Nanobody substitutions against an SCP domain-containing protein

The target is an SCP domain-containing protein from Bacteroidota: MKLMKALRLLFILPLLLTACKDKEAFVQIKSSENLLYQEIRDYRNSQGLKGSFTHQFILVGEAQIYSYKMANGAVEPGTEGLAEHWLKLNEKWNFYNQAALILKSDLSAPSSVFNRILELPGADSVLLAEVNQCGVGIESDASGMNYVTILLAKADS

The starting nanobody, numbered sequentially along its chain: QVQLQESGGGLVQPGGSLRLSCAASGSIFSINIMGWYRQAPGKQREQVATITSDGSTLYADSVKGRFTISRDNAKNTVYLQMNSLKPEDTAVYYCNAYRSTPYAIPPESWGQGTQVTVSS

Every structure and outcome here is a computed prediction, not a measurement.

1. Does Y98L in the binder's CDR3 weaken or strengthen its association with the target? Prediction: it weakens it. In the incumbent, the best design so far, Y98 rests against target W86 and Q98 and hydrogen-bonds to the latter's backbone. The variant cannot be placed reliably, perhaps because leucine lacks both the broad ring and the hydroxyl.

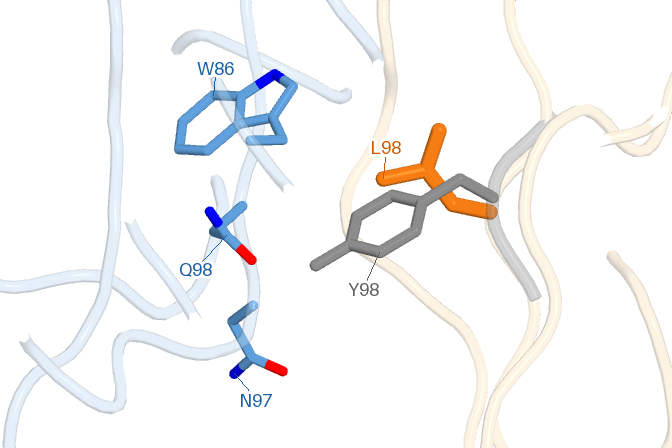
Y98L near target W86, N97 and Q98, with the old side chain gray, the new one orange and target residues blue. Here and below, any dashes link polar atoms that lie close in one sampled model; only those that persist from model to model count as bonds in the text.

2. Is the interaction likely to be reinforced by P107G in CDR3? Prediction: no, likely undermined severely. Binder P107 lies against target A99 and A129, and with glycine the pose becomes uncertain. Proline probably supplies both a compact nonpolar contact and a stiff backbone, while glycine offers neither.

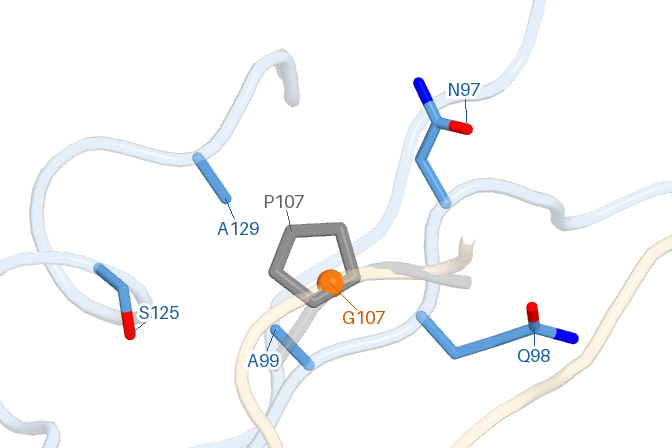
P107G near target A99 and A129.

3. Does I33L/L58T/P107L give the target a stronger partner than the incumbent? Prediction: no, a much weaker one. Binder I33 in CDR1 touches target A83 and W86, while L58 in CDR2 meets L87 and E91. No dependable pose emerges. Losing P107 again is a plausible cause, but the substitutions cannot be separated.

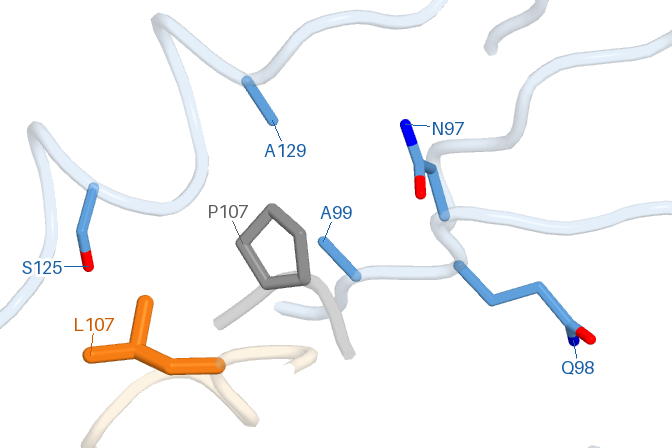
P107L, overlaid on the incumbent's pose, near target A99 and A129.

4. Does T50I/L58P/P102A weaken or strengthen the association? Prediction: it does neither, so the starting design stays. In CDR2, I50 and P58 both keep contact with target L87, though P58 misses E91. In CDR3, A102 retains the backbone-to-backbone hydrogen bond with target T79, which needs no particular side chain. A few other contacts lapse without evident net cost.

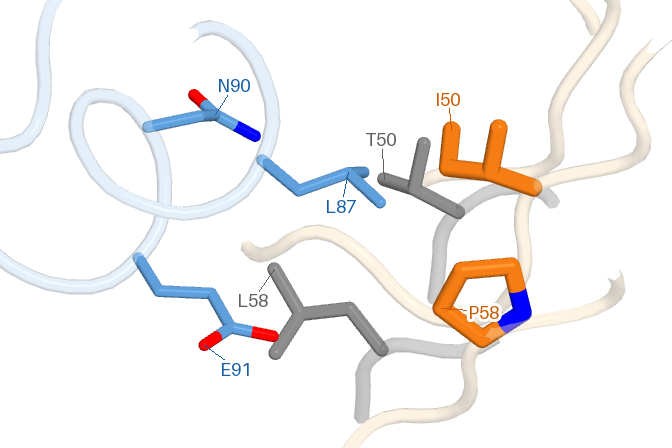
L58P and T50I near target L87, N90 and E91.

5. Is I33L/I105V/P107I likely to reinforce the interaction? Prediction: no, likely to undermine it greatly. Binder I105 in CDR3 nestles against target T79, L82 and W86, its backbone bonded to A100. Valine shortens that nonpolar side chain while I33 and P107 also change. The variant has no trustworthy placement, and no single substitution can be blamed.

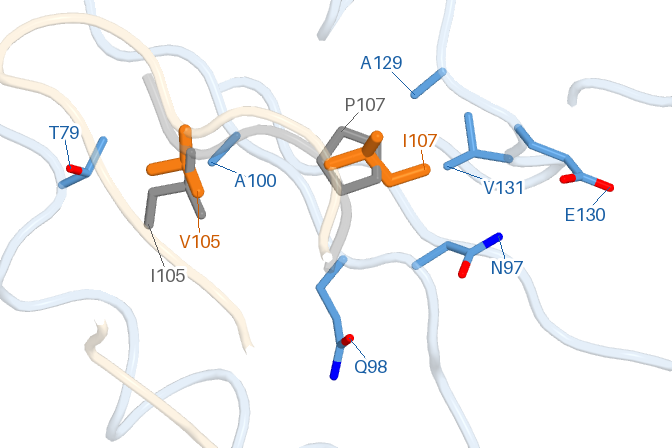
I105V and P107I near target T79, Q98, A100 and A129.

6. Does the target gain a stronger partner with N32I in CDR1? Prediction: yes, a much stronger one, which becomes the incumbent. Neither side chain touches the target consistently. Elsewhere, binder T50 loses target L87, but the framework engages: Y37 meets target Y96 and hydrogen-bonds to the F95 backbone, and the R45 backbone bonds to target N94. The benefit appears indirect, possibly through the shape of CDR1.

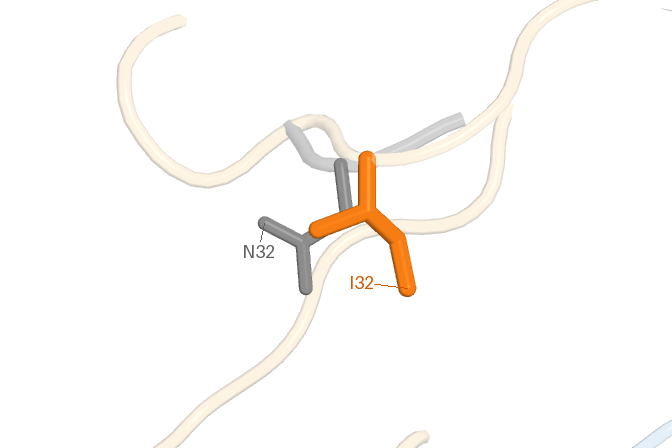
N32I, with no target residue close enough to draw.

7. Does R99P in CDR3 weaken or strengthen the association? Prediction: it strengthens it, and is carried forward with N32I. Position 99 makes no lasting target contact either way. Binder I32, T50 and T52 gain contacts with target W86, L87 and A83, respectively, while I33 leaves A83 and Y37 loses its contacts. Proline may hold the loop in a suitable shape.

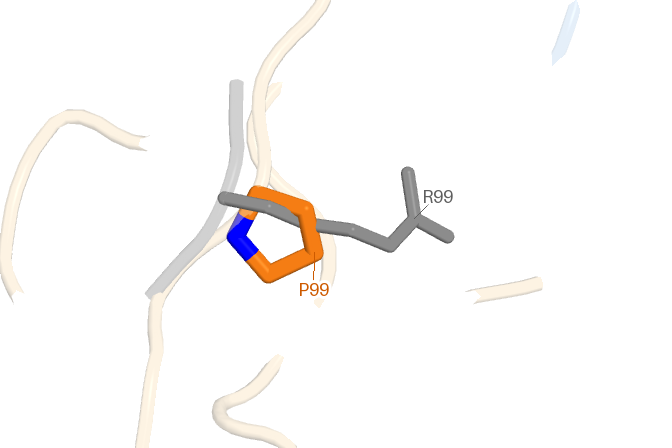
R99P, with no target residue near enough to show.

8. Is the interaction likely to be reinforced by I32A/A104H/I105L? Prediction: no, likely undermined severely. Alanine shortens the side chain that reaches target W86, histidine adds bulk where binder A104 only grazes target L101 and its surroundings, and leucine alters the branching at 105. The pose is too uncertain to show which matters.

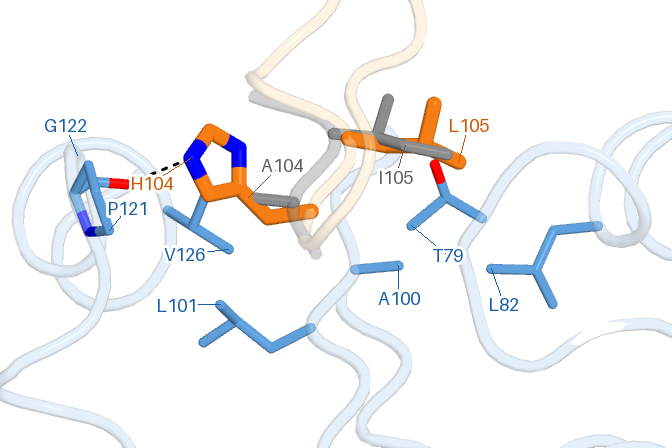
I105L and A104H near target T79, L82, A100 and L101.

9. Does Y103F in CDR3 give the target a stronger partner? Prediction: no, an equivalent one, and it is not kept. F103 preserves the backbone hydrogen bond with target I102 and adds contact with G78 and I102. The tyrosine hydroxyl therefore seems dispensable.

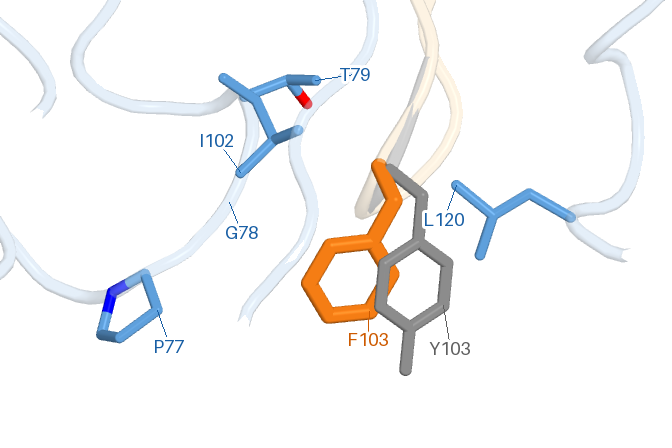
Y103F near target G78, I102 and L120.

10. Does T101D/I105W/P106G, all in CDR3, weaken or strengthen the association? Prediction: it weakens it greatly, leaving no reliable pose. In the incumbent, the T101 backbone bonds to target T79, I105 sits against L82 and W86, and P106 brushes S125 and V126. Added charge, crowding by tryptophan or a looser backbone could each contribute.

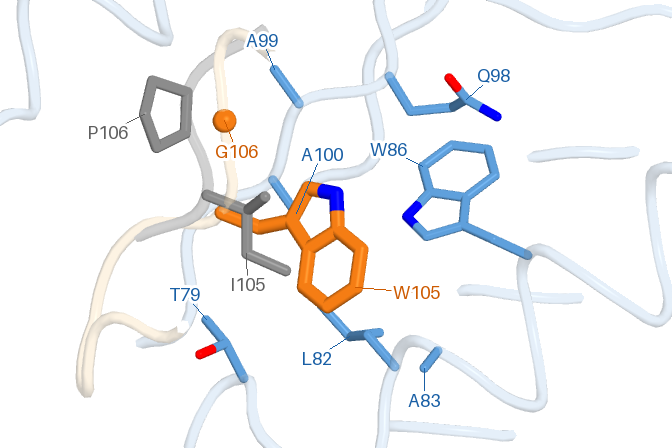
I105W and P106G near target L82, W86 and A100.

11. Is S100Y in CDR3 likely to reinforce the interaction? Prediction: no, likely to undermine it severely. Serine and tyrosine both merely skim target T79, but the binder shifts. It gains contacts with target P121, G122 and S125, while binder I32 and I33 leave target W86 and T50 leaves L87. The large ring may be incompatible with the original seating on that helix.

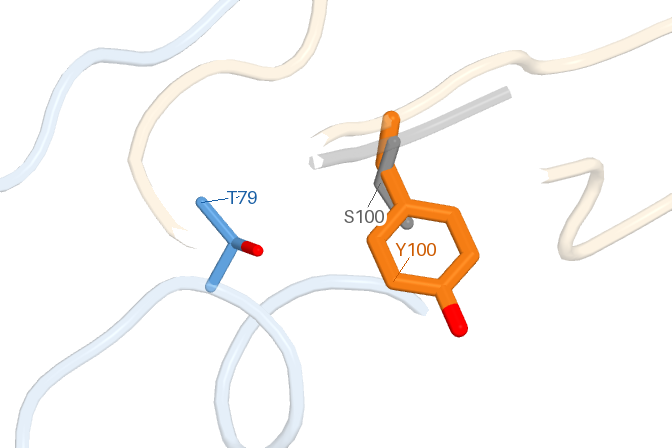
S100Y near target T79.

12. Would P102L/A104W/P106L make a stronger partner for the target? Prediction: no, a weaker one. Binder L102 keeps the backbone bond to target T79, and L106 touches S125. W104 spreads across target L101, L120 to A123 and V126, and hydrogen-bonds to the P121 backbone. Yet binder I32 and I105 both lose target W86, suggesting that the new contacts displace more valuable ones.

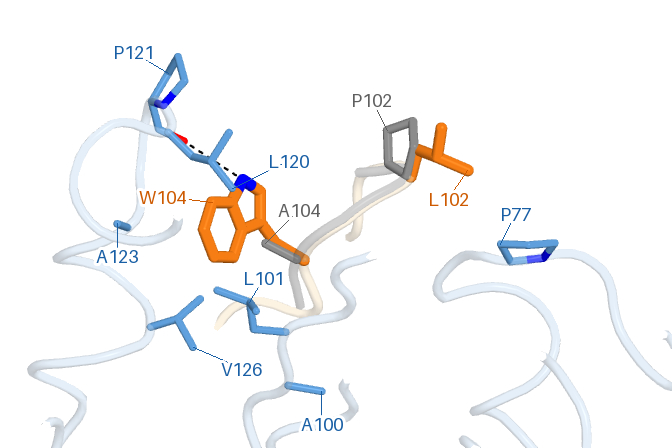
A104W and P102L near target L101, L120, P121 and V126.

13. Does S100Y/Y103W/I105A weaken or strengthen the association? Prediction: it weakens it greatly. Binder W103 adds contact with target P77, G78, I102 and L120. A105 keeps the backbone bond to target A100 but no longer reaches L82 or W86. The helix contacts lost in step 11 vanish again, so S100Y may account for much of the decline.

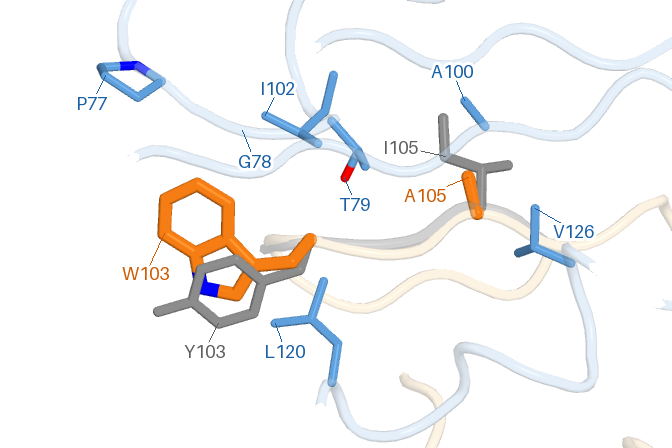
Y103W and I105A near target G78, T79, A100 and I102.

14. Is the interaction likely to be reinforced by T101N? Prediction: no, likely left as is, and the incumbent stays. N101 retains its backbone bond to target T79 and adds a hydrogen bond to the P121 backbone. Binder I33 gains target L87 as L58 loses it. The extra bond may only repay the cost of shedding water from the amide.

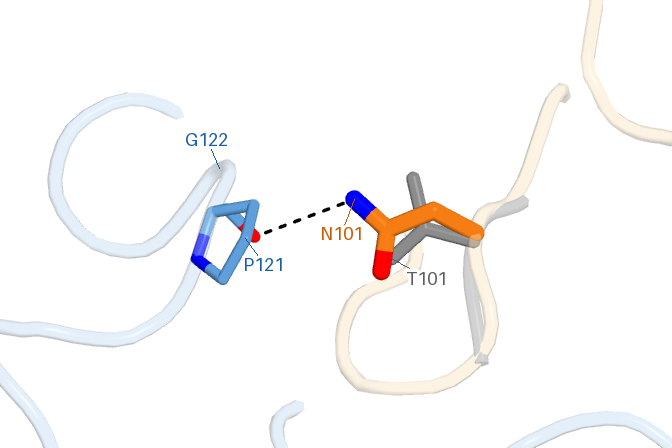
T101N near target P121 and G122.

15. Does P102L/Y103S/P106D offer the target a stronger partner? Prediction: no, a far weaker one, with no credible pose. Binder L102 still allowed docking in step 12, so suspicion falls more on removing the ring beside target I102, or on replacing P106 with a charge near target V126. Neither substitution is tested alone.

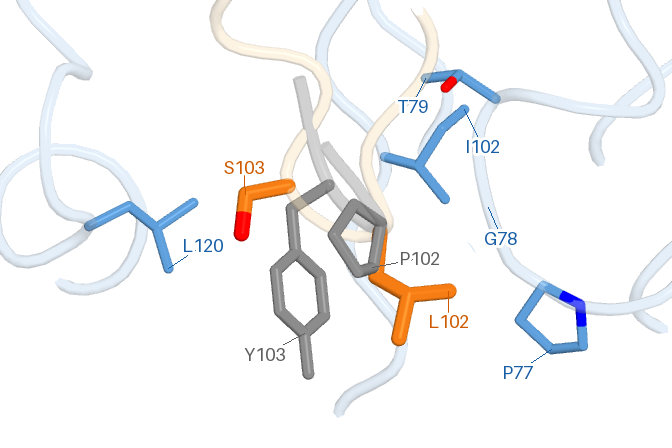
P102L and Y103S near target T79, I102 and L120.

16. Does L58V/P102K/E108S weaken or strengthen the association? Prediction: it strengthens it, and all three are kept. Binder V58 adds target N90 to its contacts with L87 and E91. K102 has a backbone amide hydrogen, which proline lacks, and gains backbone bonding to target T79. S108 gives up glutamate's bond to the target N97 backbone. Binder I32 leaves target W86, while framework Q44 and R45 engage target D156 and N94. The credit cannot be assigned to one substitution.

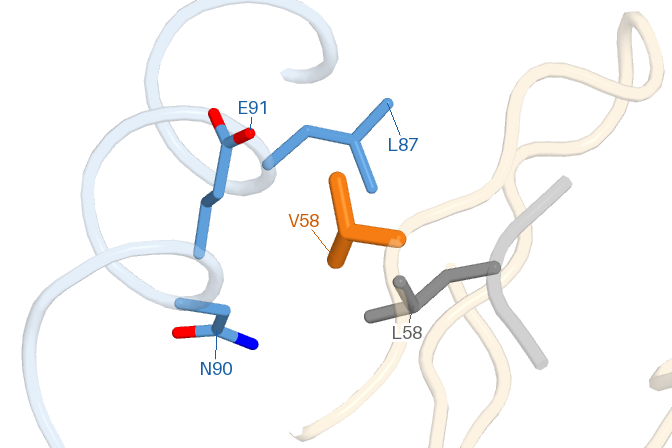
L58V near target L87, N90 and E91.

The best design carries N32I/L58V/R99P/P102K/E108S and is predicted to bind far better than the start, with a confidently modelled interface: QVQLQESGGGLVQPGGSLRLSCAASGSIFSIIIMGWYRQAPGKQREQVATITSDGSTVYADSVKGRFTISRDNAKNTVYLQMNSLKPEDTAVYYCNAYPSTKYAIPPSSWGQGTQVTVSS

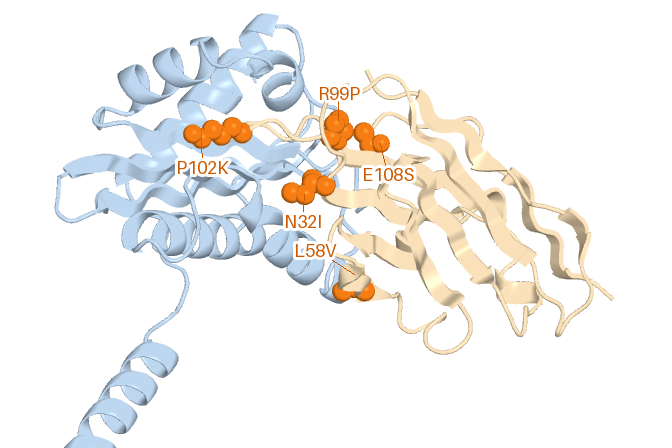
The final complex, with the target pale blue, the binder pale orange and the side chains that differ from the start as orange spheres.

The predictions favor a binder that covers the target helix bearing A83, W86 and L87 with nonpolar surfaces, supplied here by binder I32, I33, T50, T52, V58, Y98 and I105. They also favor CDR3 backbone hydrogen bonds to target T79, A100 and I102. Framework residues Y37, R45, Q47 and W110 add hydrogen bonds along target N90 to N97.

On the binder, the best-supported choices are isoleucine at 32, tyrosine at 98, proline at 99 and 107, and serine over bulky tyrosine at 100. Isoleucine at 105 also looks worth keeping, though it is only ever replaced alongside other substitutions. Position 103 accepts tyrosine or phenylalanine, and 50, 58, 101 and 102 tolerate some variety. Above all, the predictions argue against loosening CDR3 at 107, or gaining contacts around target P121 at the expense of the grip on W86.